# A nanobody against a Flavobacteriaceae thioredoxin

The target was a thiol-disulfide isomerase/thioredoxin from Flavobacteriaceae.

Target sequence: MEISNSTAGEVVKIKETLVMQALENALSYSAYRDLVATHALDNTSTGHEQTEALSEYTQLNNARMRRLDKTLKSAEAITERFKNFSKRQTWLVLTESWCGDAAQSLPAIQKVAGLAPNIDFKIVLRDEHPKLMDAFLTNGSRSIPKLILFDEEQQKISADWGPRPSKATQMVQNYKAEHGSLTPEFKKDLQVWYTKDKGQNIFDDLAALIA

Starting nanobody, numbered sequentially along its chain: QVQLVESGGGLVQAGDSLRLSCAASGRTRGILAAGWFRQALGKEREFVAVIRWIEGRTYYTDSVKGRFTISRDNAKNTVYLQMNSLKPEDTAVYYCARSRRYLGGGYHKEEYFNYWGQGTQVTVSS

Folding the sequences together gives this model.
Amino acid sequence: MEISNSTAGEVVKIKETLVMQALENALSYSAYRDLVATHALDNTSTGHEQTEALSEYTQLNNARMRRLDKTLKSAEAITERFKNFSKRQTWLVLTESWCGDAAQSLPAIQKVAGLAPNIDFKIVLRDEHPKLMDAFLTNGSRSIPKLILFDEEQQKISADWGPRPSKATQMVQNYKAEHGSLTPEFKKDLQVWYTKDKGQNIFDDLAALIA
Amino acid sequence: QVQLVESGGGLVQAGDSLRLSCAASGRTRGILAAGWFRQALGKEREFVAVIRWIEGRTYYTDSVKGRFTISRDNAKNTVYLQMNSLKPEDTAVYYCARSRRYLGGGYHKEEYFNYWGQGTQVTVSS
Repeated sequence: MEISNSTAGEVVKIKETLVMQALENALSYSAYRDLVATHALDNTSTGHEQTEALSEYTQLNNARMRRLDKTLKSAEAITERFKNFSKRQTWLVLTESWCGDAAQSLPAIQKVAGLAPNIDFKIVLRDEHPKLMDAFLTNGSRSIPKLILFDEEQQKISADWGPRPSKATQMVQNYKAEHGSLTPEFKKDLQVWYTKDKGQNIFDDLAALIA
Repeated sequence: QVQLVESGGGLVQAGDSLRLSCAASGRTRGILAAGWFRQALGKEREFVAVIRWIEGRTYYTDSVKGRFTISRDNAKNTVYLQMNSLKPEDTAVYYCARSRRYLGGGYHKEEYFNYWGQGTQVTVSS
């Protein structure tokens, strides 16, 4: 129980309130893609900090997302699971244009959410929603992407996911345990892993969240 | 560099309408939001309206909802503020502003706007 409000005889949870507030200003996937493309062309990035590195990552991520939008395919079992999903949910993700993990995951999230008529996929920027991000830390850090599954009928958060799919999370944990930190070489290896996995671990994780 | 020029201000009676215009010139690619702010004599500049460029979503301060409408004409690089049912308390210098920031989270803070016009006076007599 994150928060309760007993004055009205109703339980009010701060996480659900923050999600509902963020949704008032959320982007569709297509609007987010347009935003990323706009920043890529302008040599800027989303987020409060503006650096050449973040703009370069934004340019790479725009190209990456464009390819993934066209090429990702879900297996038949995954496709049927999402097509048959009957609960009304809003899927809200916190992201920034410069994040490589987000560029790999958001097209996959869109792919399966788009199969489900009852799922509405919405996007907000991490730096524009600091209270929401702080309510969904990963091991104490403001890690993105962070996906939040919100059940519309119950007005409750049913799950969250991120910043990485389960196998990639294991890769990162193993590397940090051995080397202490993530090197540029490892970050490149992680992107290669995403390319070879073709979104399948992401699809498996997401299907498990709606089971 | 972007230059903004407001026009359309003036002296009107309570209940009248005015339409403010804000033409932009210069490097307008990458603008993600446009807005109107106002400053009454002796007061701090306050938010009036914003339009987010990507999706066209609009937001208004409570005192102008239902009376004011922000809109845009992409071909003319111009943003408008249609002000209906004007009241004496709407008297202010109106400033247009543009931002290269996506203004998510409903933020309407003037420090997030990169470019400002010189302002145009609107005076509403009772």

All structures and binding changes described here were predicted by a computational model, not measured.

## Around target E128 and L35

The first mutant carried R101Q and H108Y in the binder's CDR3. Per the model, the pair probably lowered affinity relative to the starting design, which remained the reference. Binder R101 had formed a salt bridge with target E128 and a hydrogen bond to target H48, whereas binder H108 had no consistent partner. The mutant could not be placed reliably, perhaps because glutamine lacks arginine's charge.

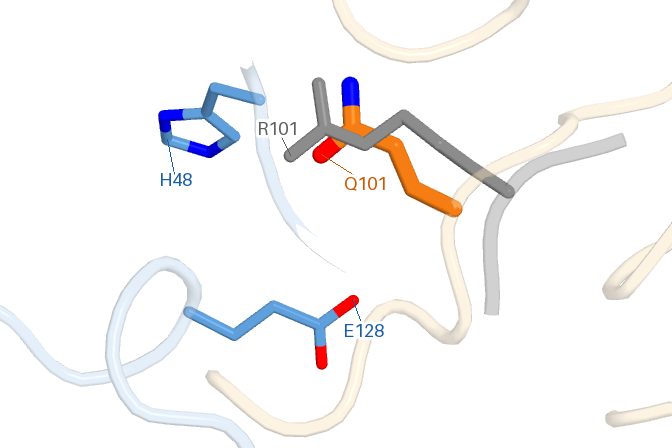
Binder R101Q near target H48 and E128, with the old side chain gray, the new one orange and target residues blue. Dashes in these pictures mark polar contacts in a single prediction; the text follows the consensus of the predictions, so the two can differ.

What I54K, Y102W and G106S together produced was much weaker predicted binding. Binder I54 had rested against target A31, D34 and L35, and binder Y102 against target L27, L35 and L125. A charged lysine or a larger ring may have suited this mostly nonpolar surface poorly, but no dependable complex emerged to show it.

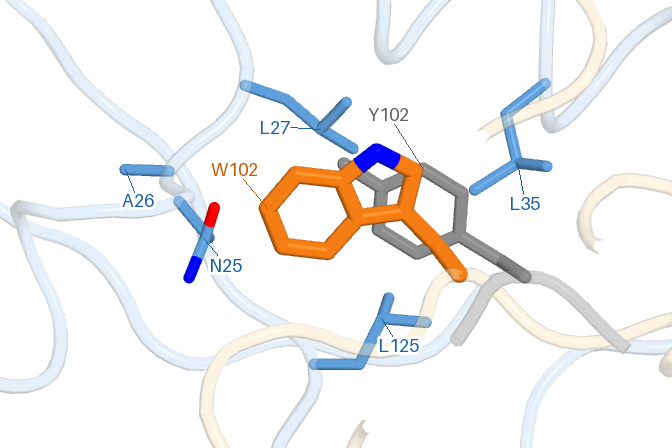
Binder Y102W with target N25, A26, L27, L35 and L125.

L32S, in the binder's CDR1, pushed predicted binding sharply downward. The leucine had lain against target L35 and H39, and with serine the binding mode became uncertain. A small polar side chain probably could not cover that helical surface as leucine had.

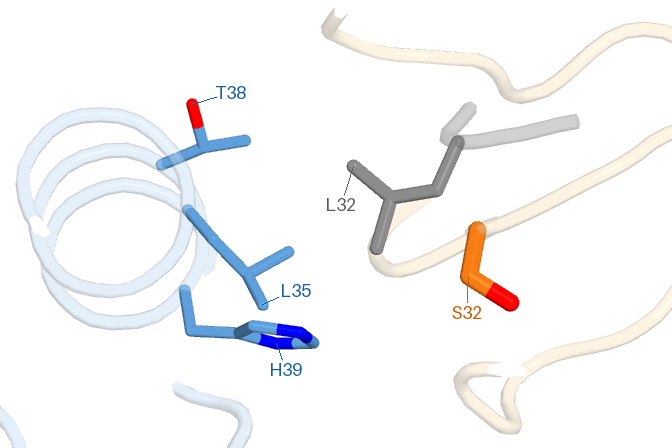
Binder L32S beside target L35, T38 and H39.

The mutant carrying R101Q alone was expected to bind more weakly. It had no well-defined position on the target, plausibly because the salt bridge to target E128 was no longer possible. This replacement was thus unfavorable in the starting design even without H108Y.

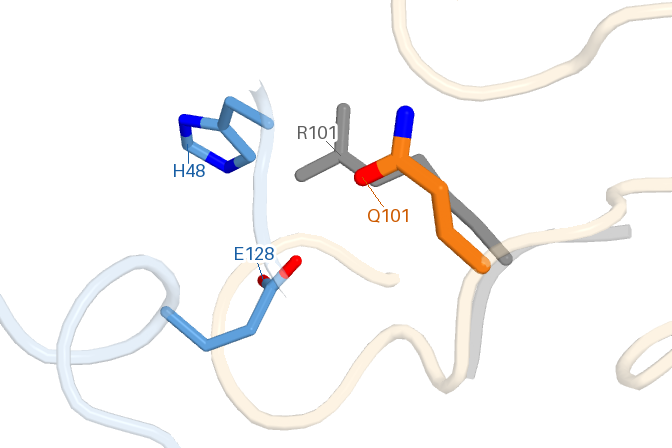
Binder R101Q with target H48 and E128.

Per the model, I54T with Y107W probably lowered affinity greatly. Threonine keeps isoleucine's branching but offers less hydrocarbon to target A31 and L35, which might explain the unresolved placement. Binder Y107 had made no persistent contact, although added bulk there could also have interfered.

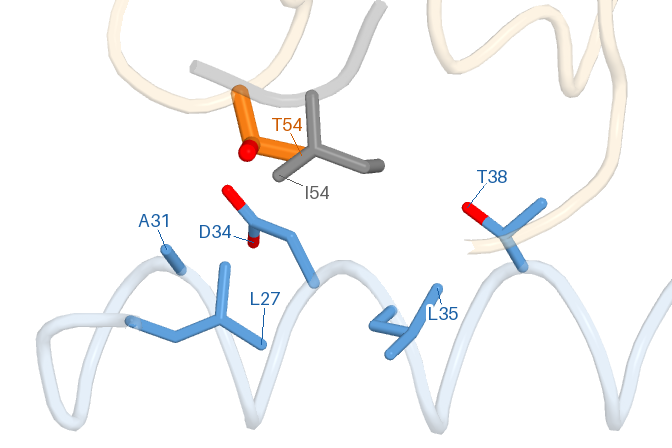
Binder I54T among target L27, A31, D34, L35 and T38.

## Along the binder's CDR loops

What G56S, R101Q and Y112K produced together was tighter predicted binding, and this mutant became the reference. Binder S56 and Q101 had no regular partners, and binder K112 only grazed target H48. Elsewhere, binder R52 moved its hydrogen bond from the backbone of target N25 to its side chain. Since R101Q alone had been unfavorable, one or both companions presumably compensated. Lysine may have restored useful positive charge, but the contacts did not clearly explain the gain.

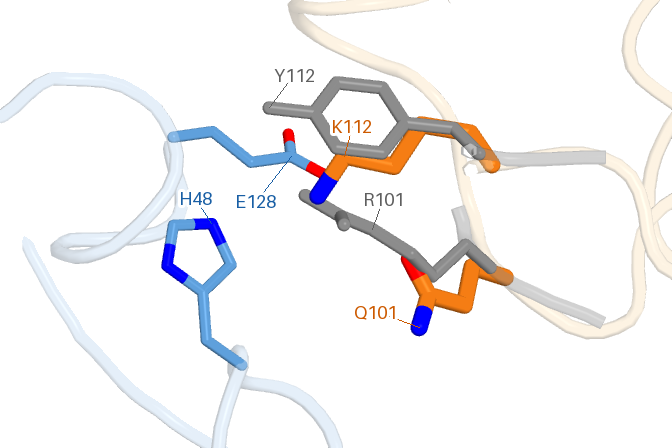
Binder R101Q and Y112K near target H48 and E128.

E55L, combined with the reversion K112Y, pushed modelled binding steeply downward. In the reference, binder E55 had hydrogen-bonded to target S28 and leaned on target A31. A leucine side chain cannot make that bond, and the reversion removed a positive charge. Either could have contributed to the lack of a credible complex.

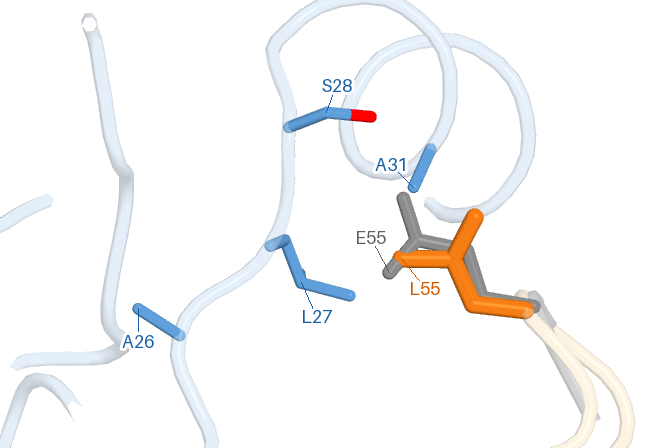
Binder E55L, overlaid on the reference pose, near target S28 and A31.

All told, the mutant with R29H, Y102I and Y107V was predicted to bind far more weakly. Binder R29 had reached the backbone of target L41, binder Y102 had covered target L27 and L35, and binder Y107 had brushed target N25. The shorter replacements may have fallen short of these partners, though the mutant's orientation was too uncertain to tell.

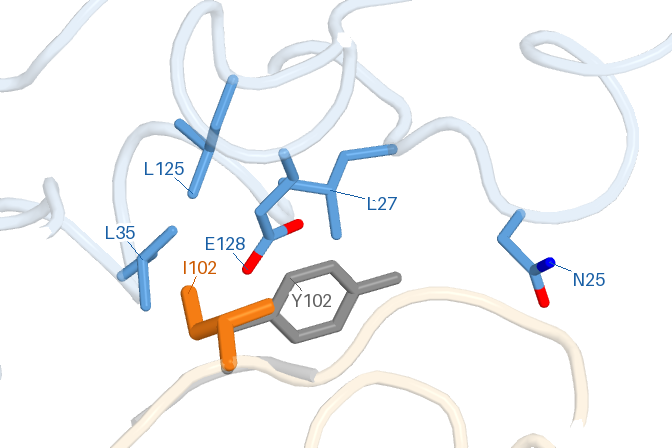
Binder Y102I, overlaid on the reference pose, near target L27, L35 and L125.

According to the model, Y102E with G104P probably caused a large loss of affinity. Glutamate brought charge to a position facing target leucines. Binder G104 had made backbone hydrogen bonds to target N25 and E128, and proline both removes the amide hydrogen and restricts the backbone. Either change could explain why no convincing arrangement was found.

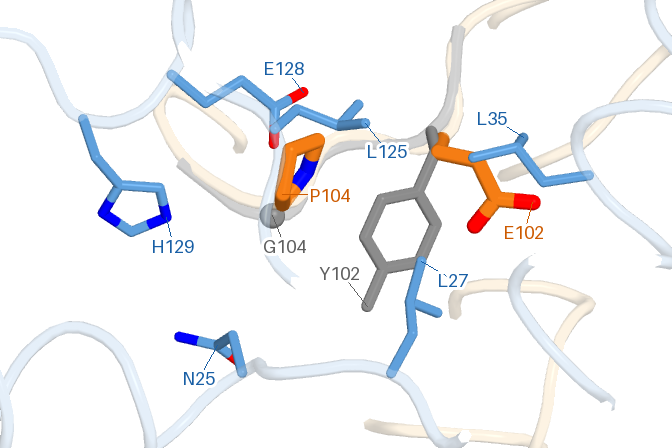
Binder Y102E and G104P, overlaid on the reference pose, with target N25, L27, L35 and E128.

What N114D produced was weaker computed binding. Neither asparagine nor aspartate at this binder position held a contact with the target, so direct interactions offered no explanation. Added negative charge may have been unwelcome against a site containing target D42 and E128.

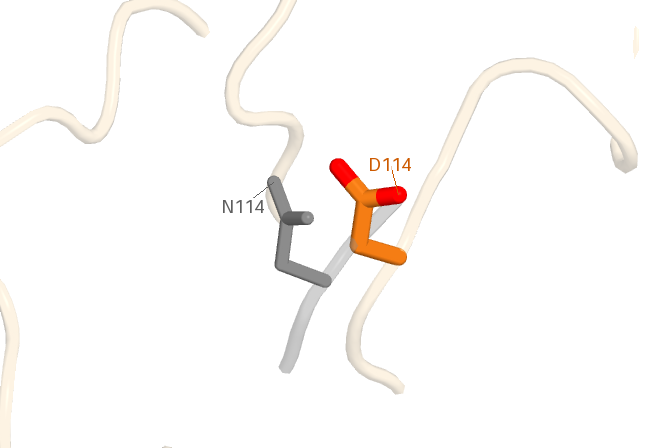
Binder N114D, with no target residue close enough to be drawn.

## Target E128 to P130 and the loop at S28

G106L pushed predicted binding strongly upward, giving a new reference. Binder G106 had lacked a lasting contact, whereas leucine settled against target E128 and P130 and hydrogen-bonded through its backbone to that glutamate. Neighboring binder G105 gained a backbone bond to target H129, and binder Y102 regained target L125. The added packing, perhaps helped by a less flexible loop, apparently outweighed the polar contacts lost by binder R29, R52 and R100.

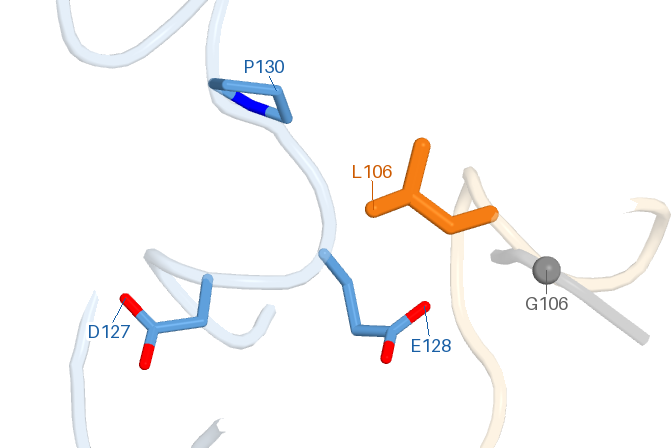
Binder G106L beside target D127, E128 and P130.

The mutant pairing E55G with K112Y was expected to bind much more weakly. Glycine gave up the contacts with target S28 and A31. Binder K112 had by now formed a salt bridge with target E128, which tyrosine exchanged for packing against target H48. New polar contacts elsewhere evidently did not compensate, and the effects of the two replacements could not be separated.

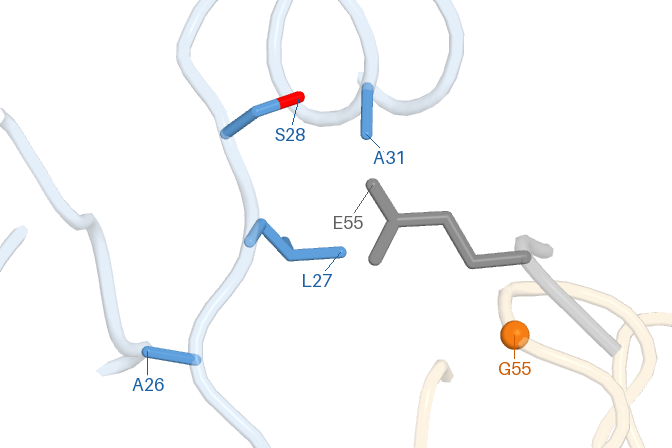
Binder E55G with target A26, L27, S28 and A31.

Per the model, Y102R with G105T probably lowered affinity substantially. Binder R102 kept the contacts with target N25, L27 and L35 and added a salt bridge to target E128, but lost target L125. Binder T105 lay against target N25, giving up glycine's backbone bond to target H129, while binder L106 lost its hold on target E128. The new charge pair seemed a poor exchange for the loop's earlier fit.

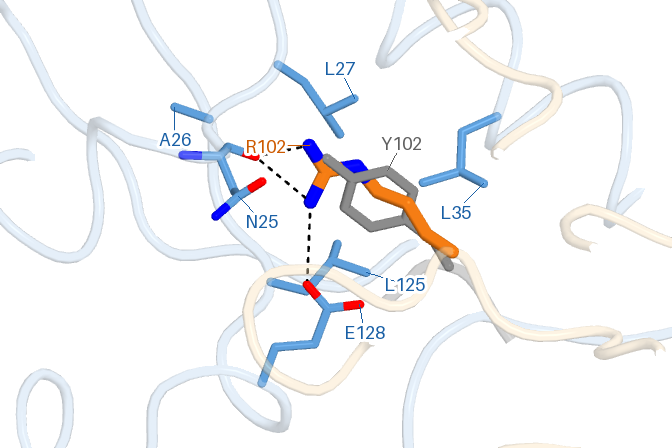
Binder Y102R among target N25, L27, L35, L125 and E128.

## The flanks of CDR3 and the CDR2 loop

What H108Y and F113Y produced was tighter modelled binding, and both were carried into the reference. Neither binder position engaged the target consistently, before or after. Elsewhere, binder R29, R52 and R100 recovered their bonds to target L41, N25 and D42, respectively, while binder E55 disengaged and binder Y102 lost target L125. The benefit was probably indirect, perhaps through loop positioning, and could not be assigned to either tyrosine.

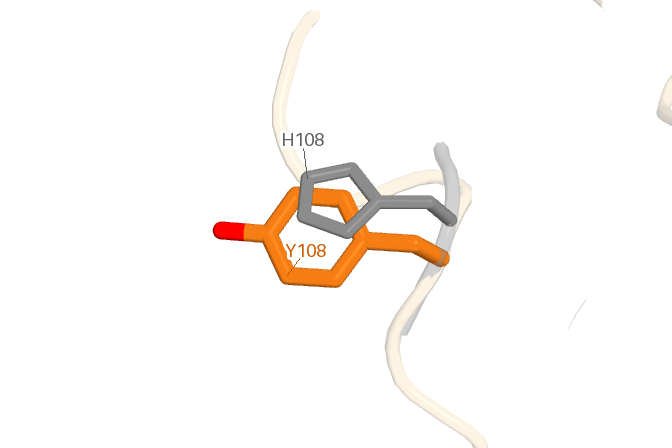
Binder H108Y, with no target residue near enough to be shown.

R52Q, together with the reversion L106G, pushed predicted binding far downward. Glutamine lost the hydrogen bond to target N25. Glycine merely skimmed target E128, where leucine had held both that residue and target P130. This agreed with the earlier benefit of G106L alone, although R52Q may have added to the cost.

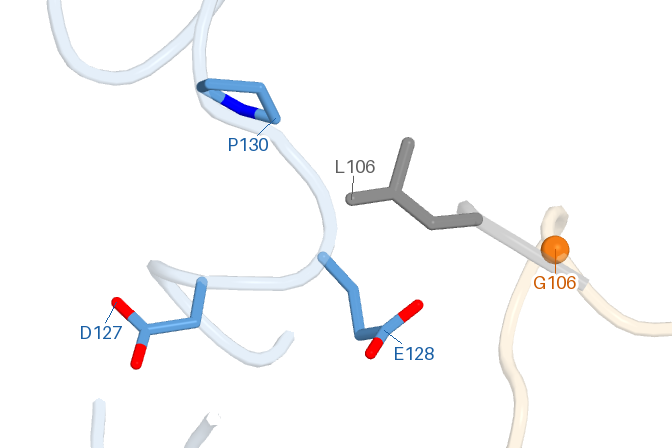
Binder L106G beside target D127, E128 and P130.

All told, the mutant with W53F and Q101Y was computed to bind far more weakly. In the reference, binder Q101 had hydrogen-bonded to the backbone of target S45 and G47 and rested on target T46. Tyrosine met target H48 instead, and the salt bridge from binder R100 to target D42 disappeared, as did bonds from binder Y102 and G104 to target N25. The ring may have displaced CDR3, though binder W53, without a regular target contact, could have had a structural role.

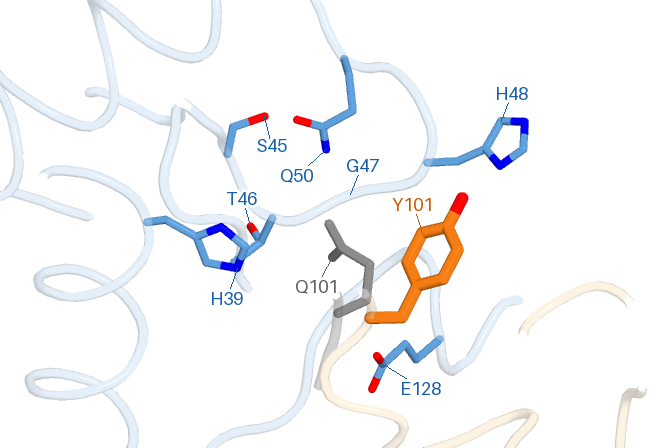
Binder Q101Y near target S45, T46, G47 and H48.

Per the model, I54Q, R57F and L103N together probably lowered affinity severely. Binder I54 had packed against target L27 and L35, binder R57 had bonded to the backbone of target N25 and A26, and binder L103 had only a glancing contact with target E128. No trustworthy complex resulted, possibly because a polar amide faced leucines and a phenyl ring replaced a hydrogen-bond donor.

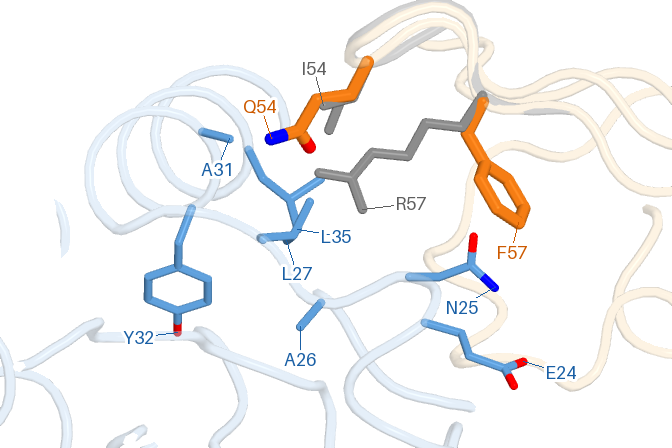
Binder I54Q and R57F, overlaid on the reference pose, with target N25, A26, L27 and L35.

## The whole interface

The best design overall carried G56S, R101Q, G106L, H108Y, Y112K and F113Y, and was predicted to bind far more strongly than the starting nanobody.

Final sequence: QVQLVESGGGLVQAGDSLRLSCAASGRTRGILAAGWFRQALGKEREFVAVIRWIESRTYYTDSVKGRFTISRDNAKNTVYLQMNSLKPEDTAVYYCARSRQYLGGLYYKEEKYNYWGQGTQVTVSS

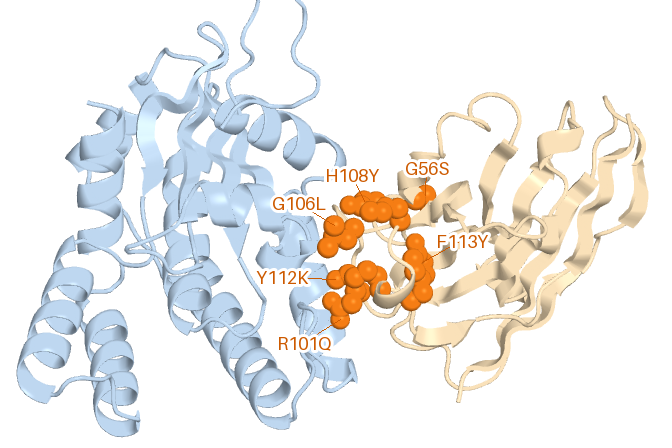
The final complex, with the target pale blue, the binder pale orange and side chains that differ from the start as orange spheres.

The predictions favored nonpolar cover for two parts of the target. Binder I54 and Y102 supplied an aliphatic and an aromatic side chain for target L27 and L35. Binder L106, the only replacement to improve predicted binding on its own, fitted against target E128 and P130, next to backbone hydrogen bonds from binder G104 and G105.

Around these patches, the favored design presented positive charges and hydrogen-bond donors. Binder R29 and R100 paired with target D42, and binder K112 with target E128. Binder R52 and R57 bonded around target N25, while the amide of binder Q101 suited the backbone of target S45 and G47, though only alongside other replacements.

The predictions argued against serine at binder position 32 and aspartate at 114. On the less direct evidence of combined replacements, they also disfavored polar residues at binder position 54, aromatic rings at 57 and 101, and replacing binder Y102, G104, G105 or K112.